Mutating a minibinder against a Vibrionaceae NusG-like protein

The target is a NusG-like N-terminal domain-containing protein from Vibrionaceae.

Target sequence: MKRWYLVYCKRNEQLRAYQHLTNQSVECFYPKIKVMKTIKSKIQLVEEPLSPSYMFVSFDDQQSLLFSAIRSTRGVVDFVRFGAYPKEVPAELVAALKSYDSLSDRKFAPIDRGVEMNNNGGIEVVFKETCGERREYLFLQMLYQYKSDVVVNNEN

Starting binder: QLPRFAEMLERAERRYLELAERTDPEQVLYDAYRKLRRYIDDDDDDDDDDDYDERFRLFHEFIFKLFRKLKKRKKKQ

All structures and binding changes here come from a model's prediction of each variant's interface, not from measurement.

The first mutant changes the binder's Y to F at positions 30 and 33, both in helix 2, and is predicted to be tolerated. F30 still lies against target R134 and Y137 and adds E133. F33 gives up the hydrogen bond to target E136 but keeps its packing on E136, Y137 and L140, so both hydroxyls look dispensable. The starting design remains the baseline, which changes only when a mutant improves on it.

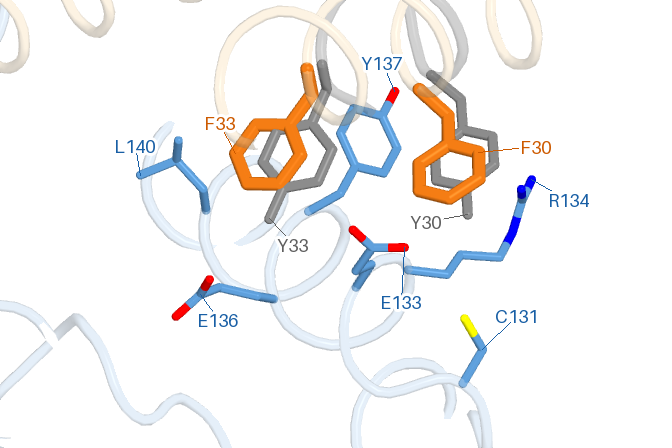
Y to F at positions 30 and 33, with old side chains gray, new ones orange, and target residues including R134, E136 and Y137 blue. These views use one predicted model apiece and draw its polar contacts as dashes; the discussion ignores those that don't recur across predictions.

Combining Y to W at position 30, D to N at 43, F to H at 64 and F to I at 67 is predicted to be severely damaging. Loop position 43 loses its salt bridge to target R11, though binder D44 takes it over. In helix 3, the two phenylalanines together cover target V80, F82, Y137, L140, Q141 and Y144, while their replacements reach only Y144. That lost hydrophobic coverage is a plausible cause.

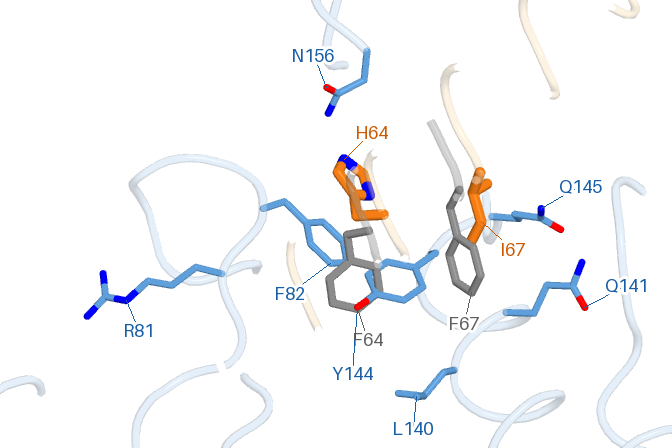
F to H at position 64 and F to I at 67, near target F82, L140 and Y144.

Next come E to F at position 26, Y to F at 30, D to N at 43 and F to Y at 59, a set predicted to be very damaging. Binder F26 trades hydrogen bonds to target Y137 and Q141 for packing on R134, Y137 and L138. Target R11 loses its bonds to binder positions 41 and 43. F30 behaves as before and position 59 hardly engages either way, so the missing polar bonds are the likelier problem.

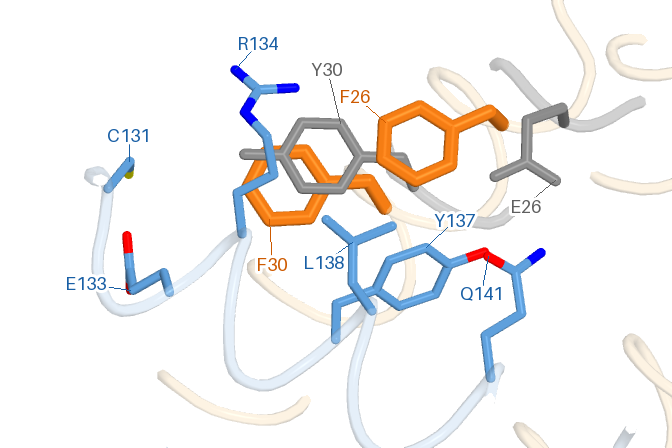
E to F at position 26 and Y to F at 30, beside target R134, Y137 and Q141.

With Y to L at position 33 and R to A at 68, the predicted effect is damaging. Leucine keeps target Y137 but loses E136 and L140. Position 68 only grazes target Y144 before and after, which suggests the cost comes from removing the ring at 33.

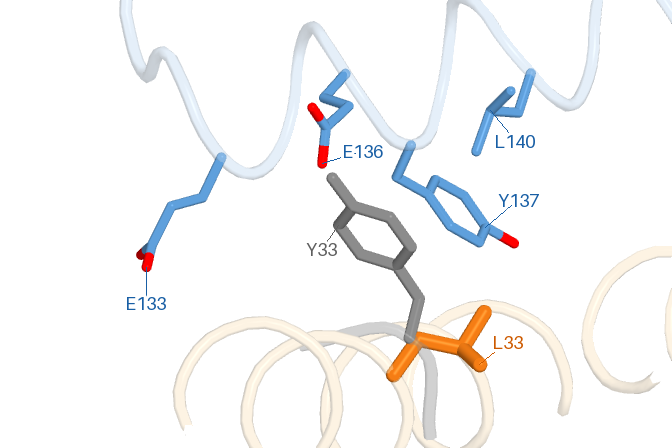
Y to L at position 33, with target E136, Y137 and L140.

A mutant with D to Y at position 41, R to Y at 57, H to W at 60 and F to M at 67 is predicted to be strongly damaging. Y41 keeps the backbone hydrogen bond to target R11, but Y57 forfeits a salt bridge to target D78, and W60 a hydrogen bond to target Y54. M67 no longer reaches target Y137 or L140. All three new rings add packing, apparently too little to compensate.

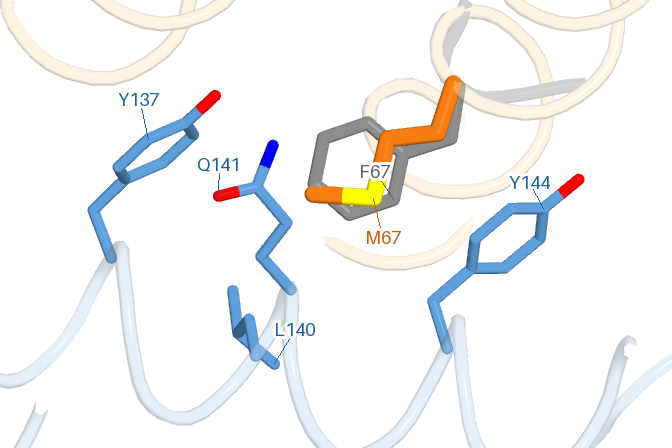
F to M at position 67, among target Y137, L140, Q141 and Y144.

Changing Y to E at position 30, R to Y at 37, D to Y at 43 and F to W at 67 is predicted to be highly damaging. The binder can no longer be placed reliably on the target, so there are no new contacts to interpret and no single mutation to blame.

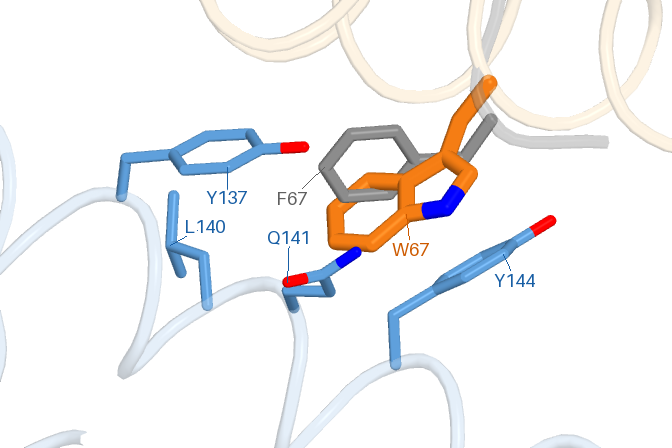
F to W at position 67, with target Y137, L140, Q141 and Y144.

For D to I at position 43, H to F at 60, F to I at 64 and K to V at 71, the prediction is a damaging change. I43 cannot form the salt bridge to target R11. F60 spreads onto target V80, F82 and L140 but loses Y54 and its hydrogen bond. I64 lets go of target V80, while V71 settles against target Y144. Extra hydrophobic contact seems a poor exchange for these polar bonds.

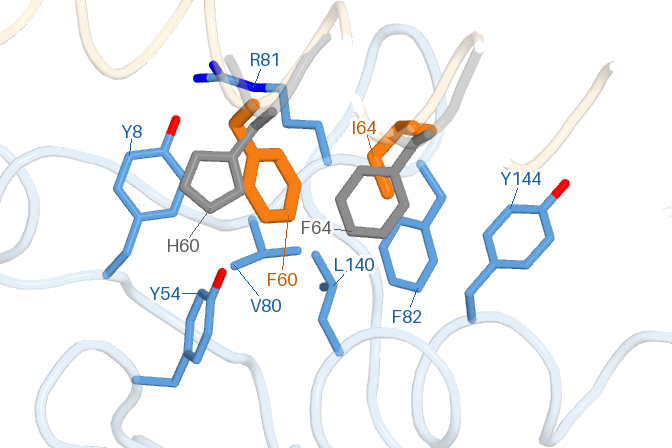
H to F at position 60 and F to I at 64, near target Y54, V80 and F82.

R to H at position 37 with R to F at 68 is predicted to be tolerated. Binder R37 hydrogen-bonds to target S53 and pairs with E136, whereas histidine bonds to target Y8, perhaps offsetting the loss. F68 stays at the fringe of target Y144. Neither mutation is kept.

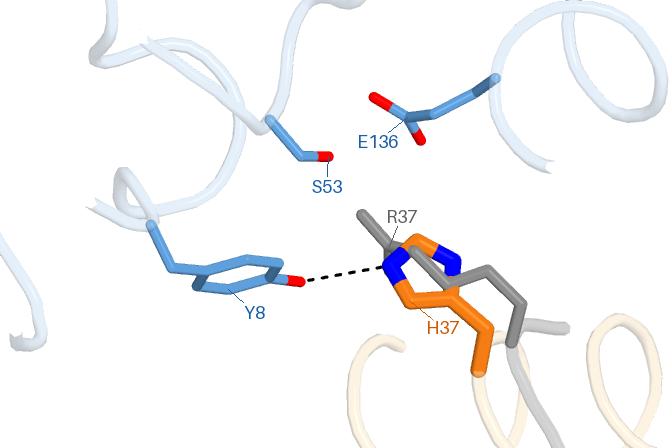
R to H at position 37, with target Y8, S53 and E136.

Together, R to F at position 37, Y to E at 52, H to F at 60 and F to M at 64 are predicted to be very damaging. The new phenylalanines cannot supply the polar bonds to target S53, E136 and Y54. E52 leaves target K10 and R11 despite its complementary charge, and M64 swaps target V80 and Y144 for L140. The whole binder also shifts, making the causes hard to separate.

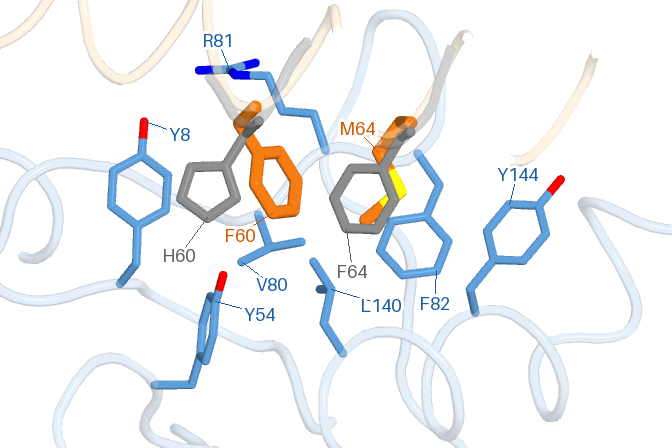
H to F at position 60 and F to M at 64, beside target Y54, F82 and L140.

The mutant with Y to F at position 30, D to K at 53, F to M at 56 and K to M at 65 is predicted to be advantageous. Position 53 gives up its salt bridge to target K10, which binder D49 picks up. K53 lies along target V77 and D78 and makes a backbone hydrogen bond to target Y8. A long, positive side chain may suit acidic D78, even with target R71 nearby. M56 keeps the contact with target Y8, F30 adds target E133, and M65 has no lasting contact. None can take sole credit, and all four enter the new baseline.

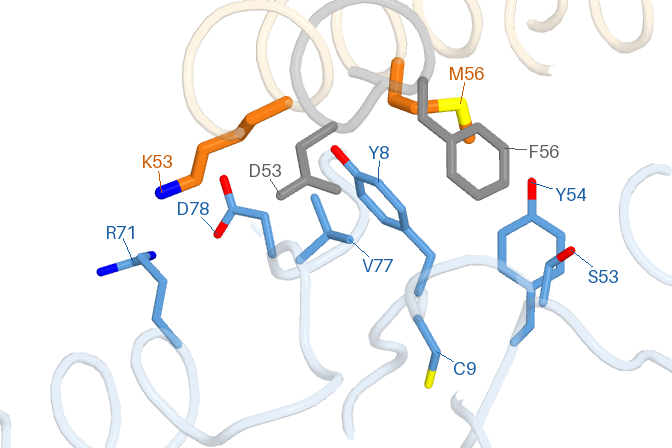
D to K at position 53 and F to M at 56, near target Y8, R71, V77 and D78.

On this baseline, Y to M at position 33 plus D to Q at 41 is predicted to be damaging. Methionine touches target E136, Y137 and L140 but lacks the ring and the hydrogen bond to E136. Binder D41 now forms a salt bridge with target R11, which neutral glutamine only brushes. Either loss could matter.

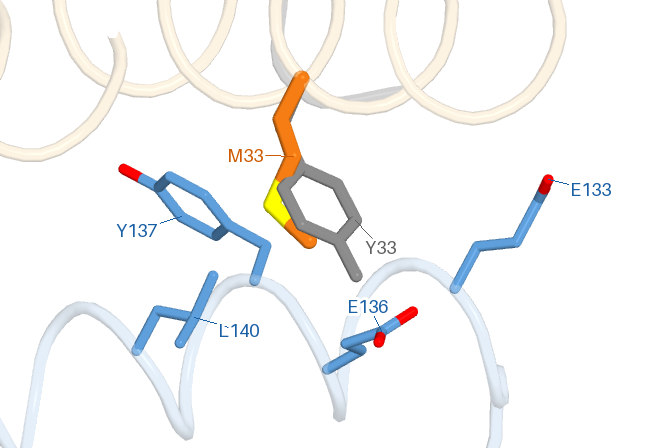
Y to M at position 33, facing target E136, Y137 and L140.

Swapping R to N at position 57 and R to H at 68 is predicted to be neutral. Both arginines are peripheral in this baseline. N57 gains a hydrogen bond to target Y8 without evident benefit, H68 skims target Y144, and the baseline stays.

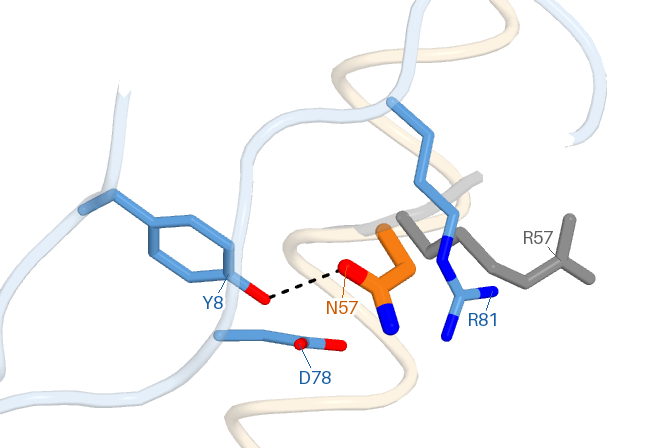
R to N at position 57, with target Y8, D78 and R81.

A severely damaging result is predicted for E to N at position 26, Y to M at 33, R to G at 57 and R to F at 68. N26 keeps both hydrogen bonds but stops packing against target Y137, and binder R37 loses its bond to target S53. M33 packs as before, and F68 now rests on target Y144. The contacts hardly explain so large a drop, though the ring at 33 is gone and glycine may destabilize helix 3.

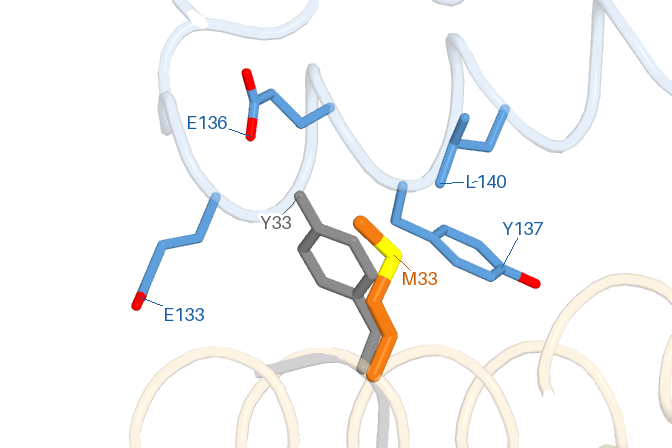
Y to M at position 33, near target E133, E136, Y137 and L140.

Introducing F to M at position 30, K to L at 53, R to K at 68 and K to A at 75 is predicted to be damaging. M30 loses target E133. L53 still covers target V77 and D78, but without the positive charge or the backbone bond to target Y8. Positions 68 and 75 make little or no contact, so the first two mutations are the likelier causes.

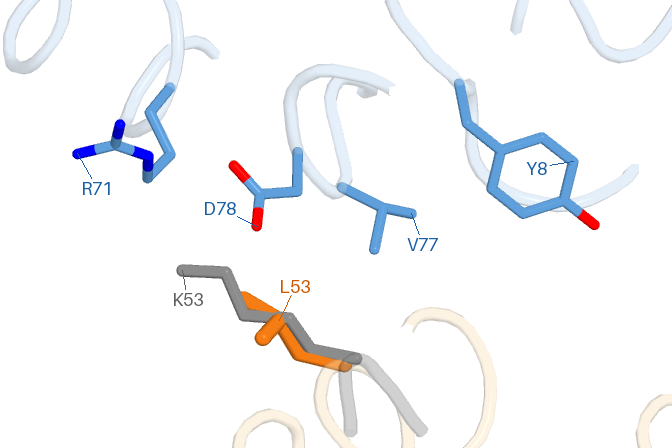
K to L at position 53, beside target Y8, V77 and D78.

L to A at position 29 with Y to F at 33 is predicted to be advantageous. A29 still touches target Y137, and F33 exchanges its hydrogen bond for packing on target E136 and L140. Binder Q27 gains a hydrogen bond to target R134, and binder R37 recovers its salt bridge to target E136. Since F33 is merely tolerated in the first mutant, the gain may depend on the smaller residue at 29 or on the updated baseline. Both mutations carry forward.

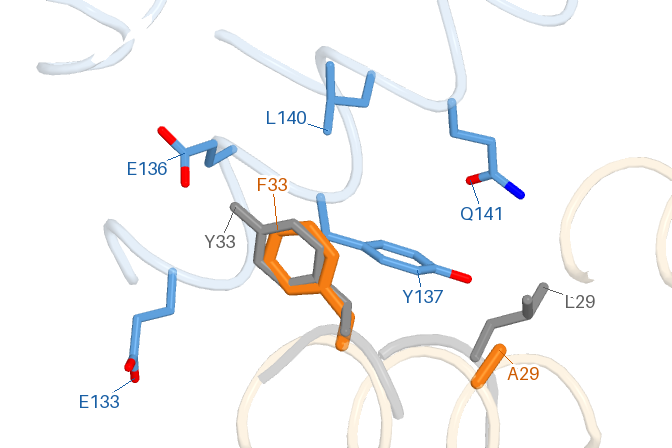
L to A at position 29 and Y to F at 33, with target E136, Y137 and L140.

From there, E to Y at position 26, F to L at 30, D to A at 41 and F to W at 67 are predicted to be damaging. Y26 packs on target Y137 and L138 but drops both hydrogen bonds, L30 loses target E133, and A41 cannot pair with target R11. W67 keeps the old packing and adds a hydrogen bond to target Y137, so the losses along helix 2 look more responsible.

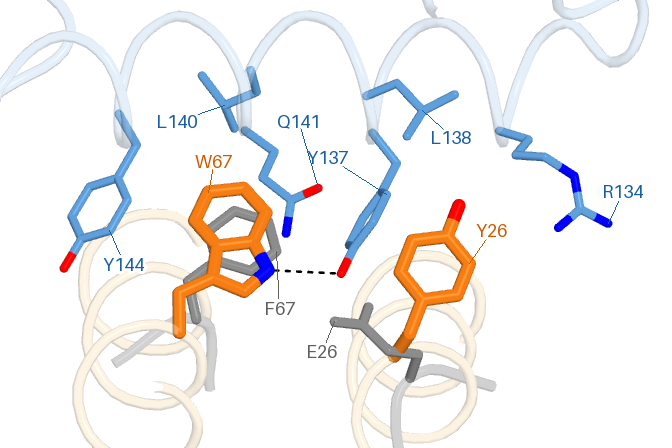
E to Y at position 26 and F to W at 67, around target Y137, Q141 and Y144.

Mutating Y to W at position 52, K to N at 53, R to K at 57 and H to M at 60 is predicted to be damaging. W52 trades target V77 for R11, N53 loses the salt bridge that lysine now makes with target D78, and K57 sits near positively charged target R71. M60 still packs on target Y54 but loses the hydrogen bond. Poorer charge and polar matching may explain the result.

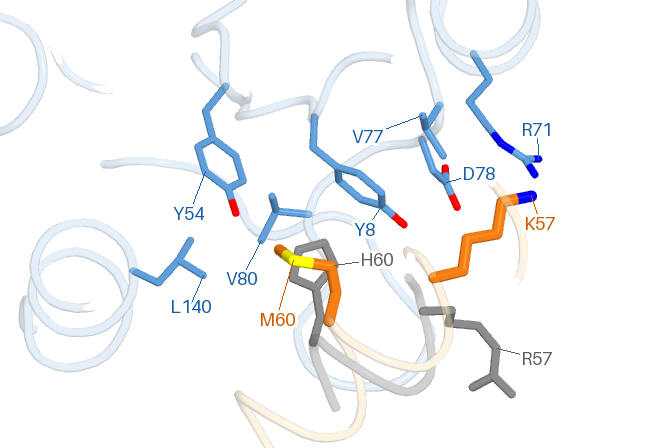
R to K at position 57 and H to M at 60, near target Y54, R71 and D78.

The set of Q to E at position 27, R to Y at 68, K to E at 71 and K to A at 75 is predicted to be tolerated. E27 turns the hydrogen bond with target R134 into a salt bridge and E71 bonds to target Y144, while binder D41 loses its salt bridge to target R11. Positions 68 and 75 stay largely uninvolved. The gains and loss may cancel, and the baseline holds.

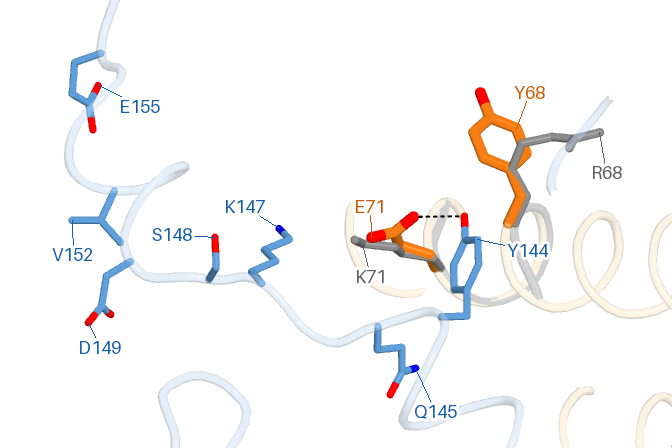
R to Y at position 68 and K to E at 71, with target Y144, S148 and V152.

Q to H at position 27 with R to Q at 68 is predicted to be neutral and is not kept. H27 loses the hydrogen bond to target R134, suggesting that bond contributes little, and Q68 remains marginal at target Y144.

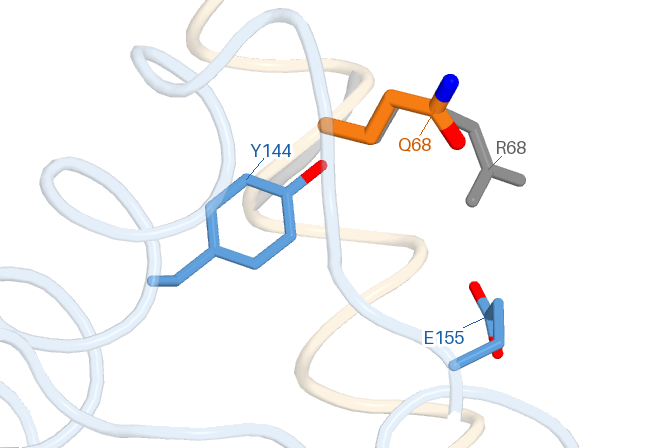
R to Q at position 68, beside target Y144 and E155.

The best design carries L to A at position 29, Y to F at 30 and 33, D to K at 53, F to M at 56 and K to M at 65. Its interface is confidently modelled, and its predicted binding is far better than the starting design's.

Final binder: QLPRFAEMLERAERRYLELAERTDPEQVAFDAFRKLRRYIDDDDDDDDDDDYKERMRLFHEFIFMLFRKLKKRKKKQ

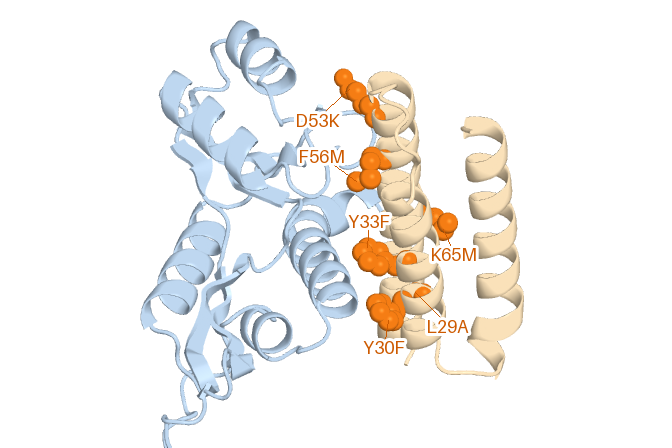
The final complex, with the target pale blue, the binder pale orange and the mutated side chains as orange spheres.

The predictions favor an aromatic core: binder F30 and F33 against the target helix from E133 to L140, and binder F64 and F67 over target V80, F82 and the stretch from Y137 to Y144. Hydroxyls at 30 and 33 are unnecessary, alanine fits at 29 and methionine at 56. Every mutant with a non-aromatic residue at 30, 33, 64 or 67 fares worse, although each carries other mutations too.

Around that core, the predictions favor matched polar partners: binder E26 for target Y137 and Q141, binder H60 for target Y54, lysine at 53 beside target D78, and acidic residues at 41, 43 and 49 for the target's basic K10 and R11. Binder R37 and R38 pair with target E136 and E133, though histidine is tolerated at 37. Positions 27 and 68 are permissive and offer little gain. The main things to avoid are removing the core rings and trading these polar contacts for hydrophobic bulk.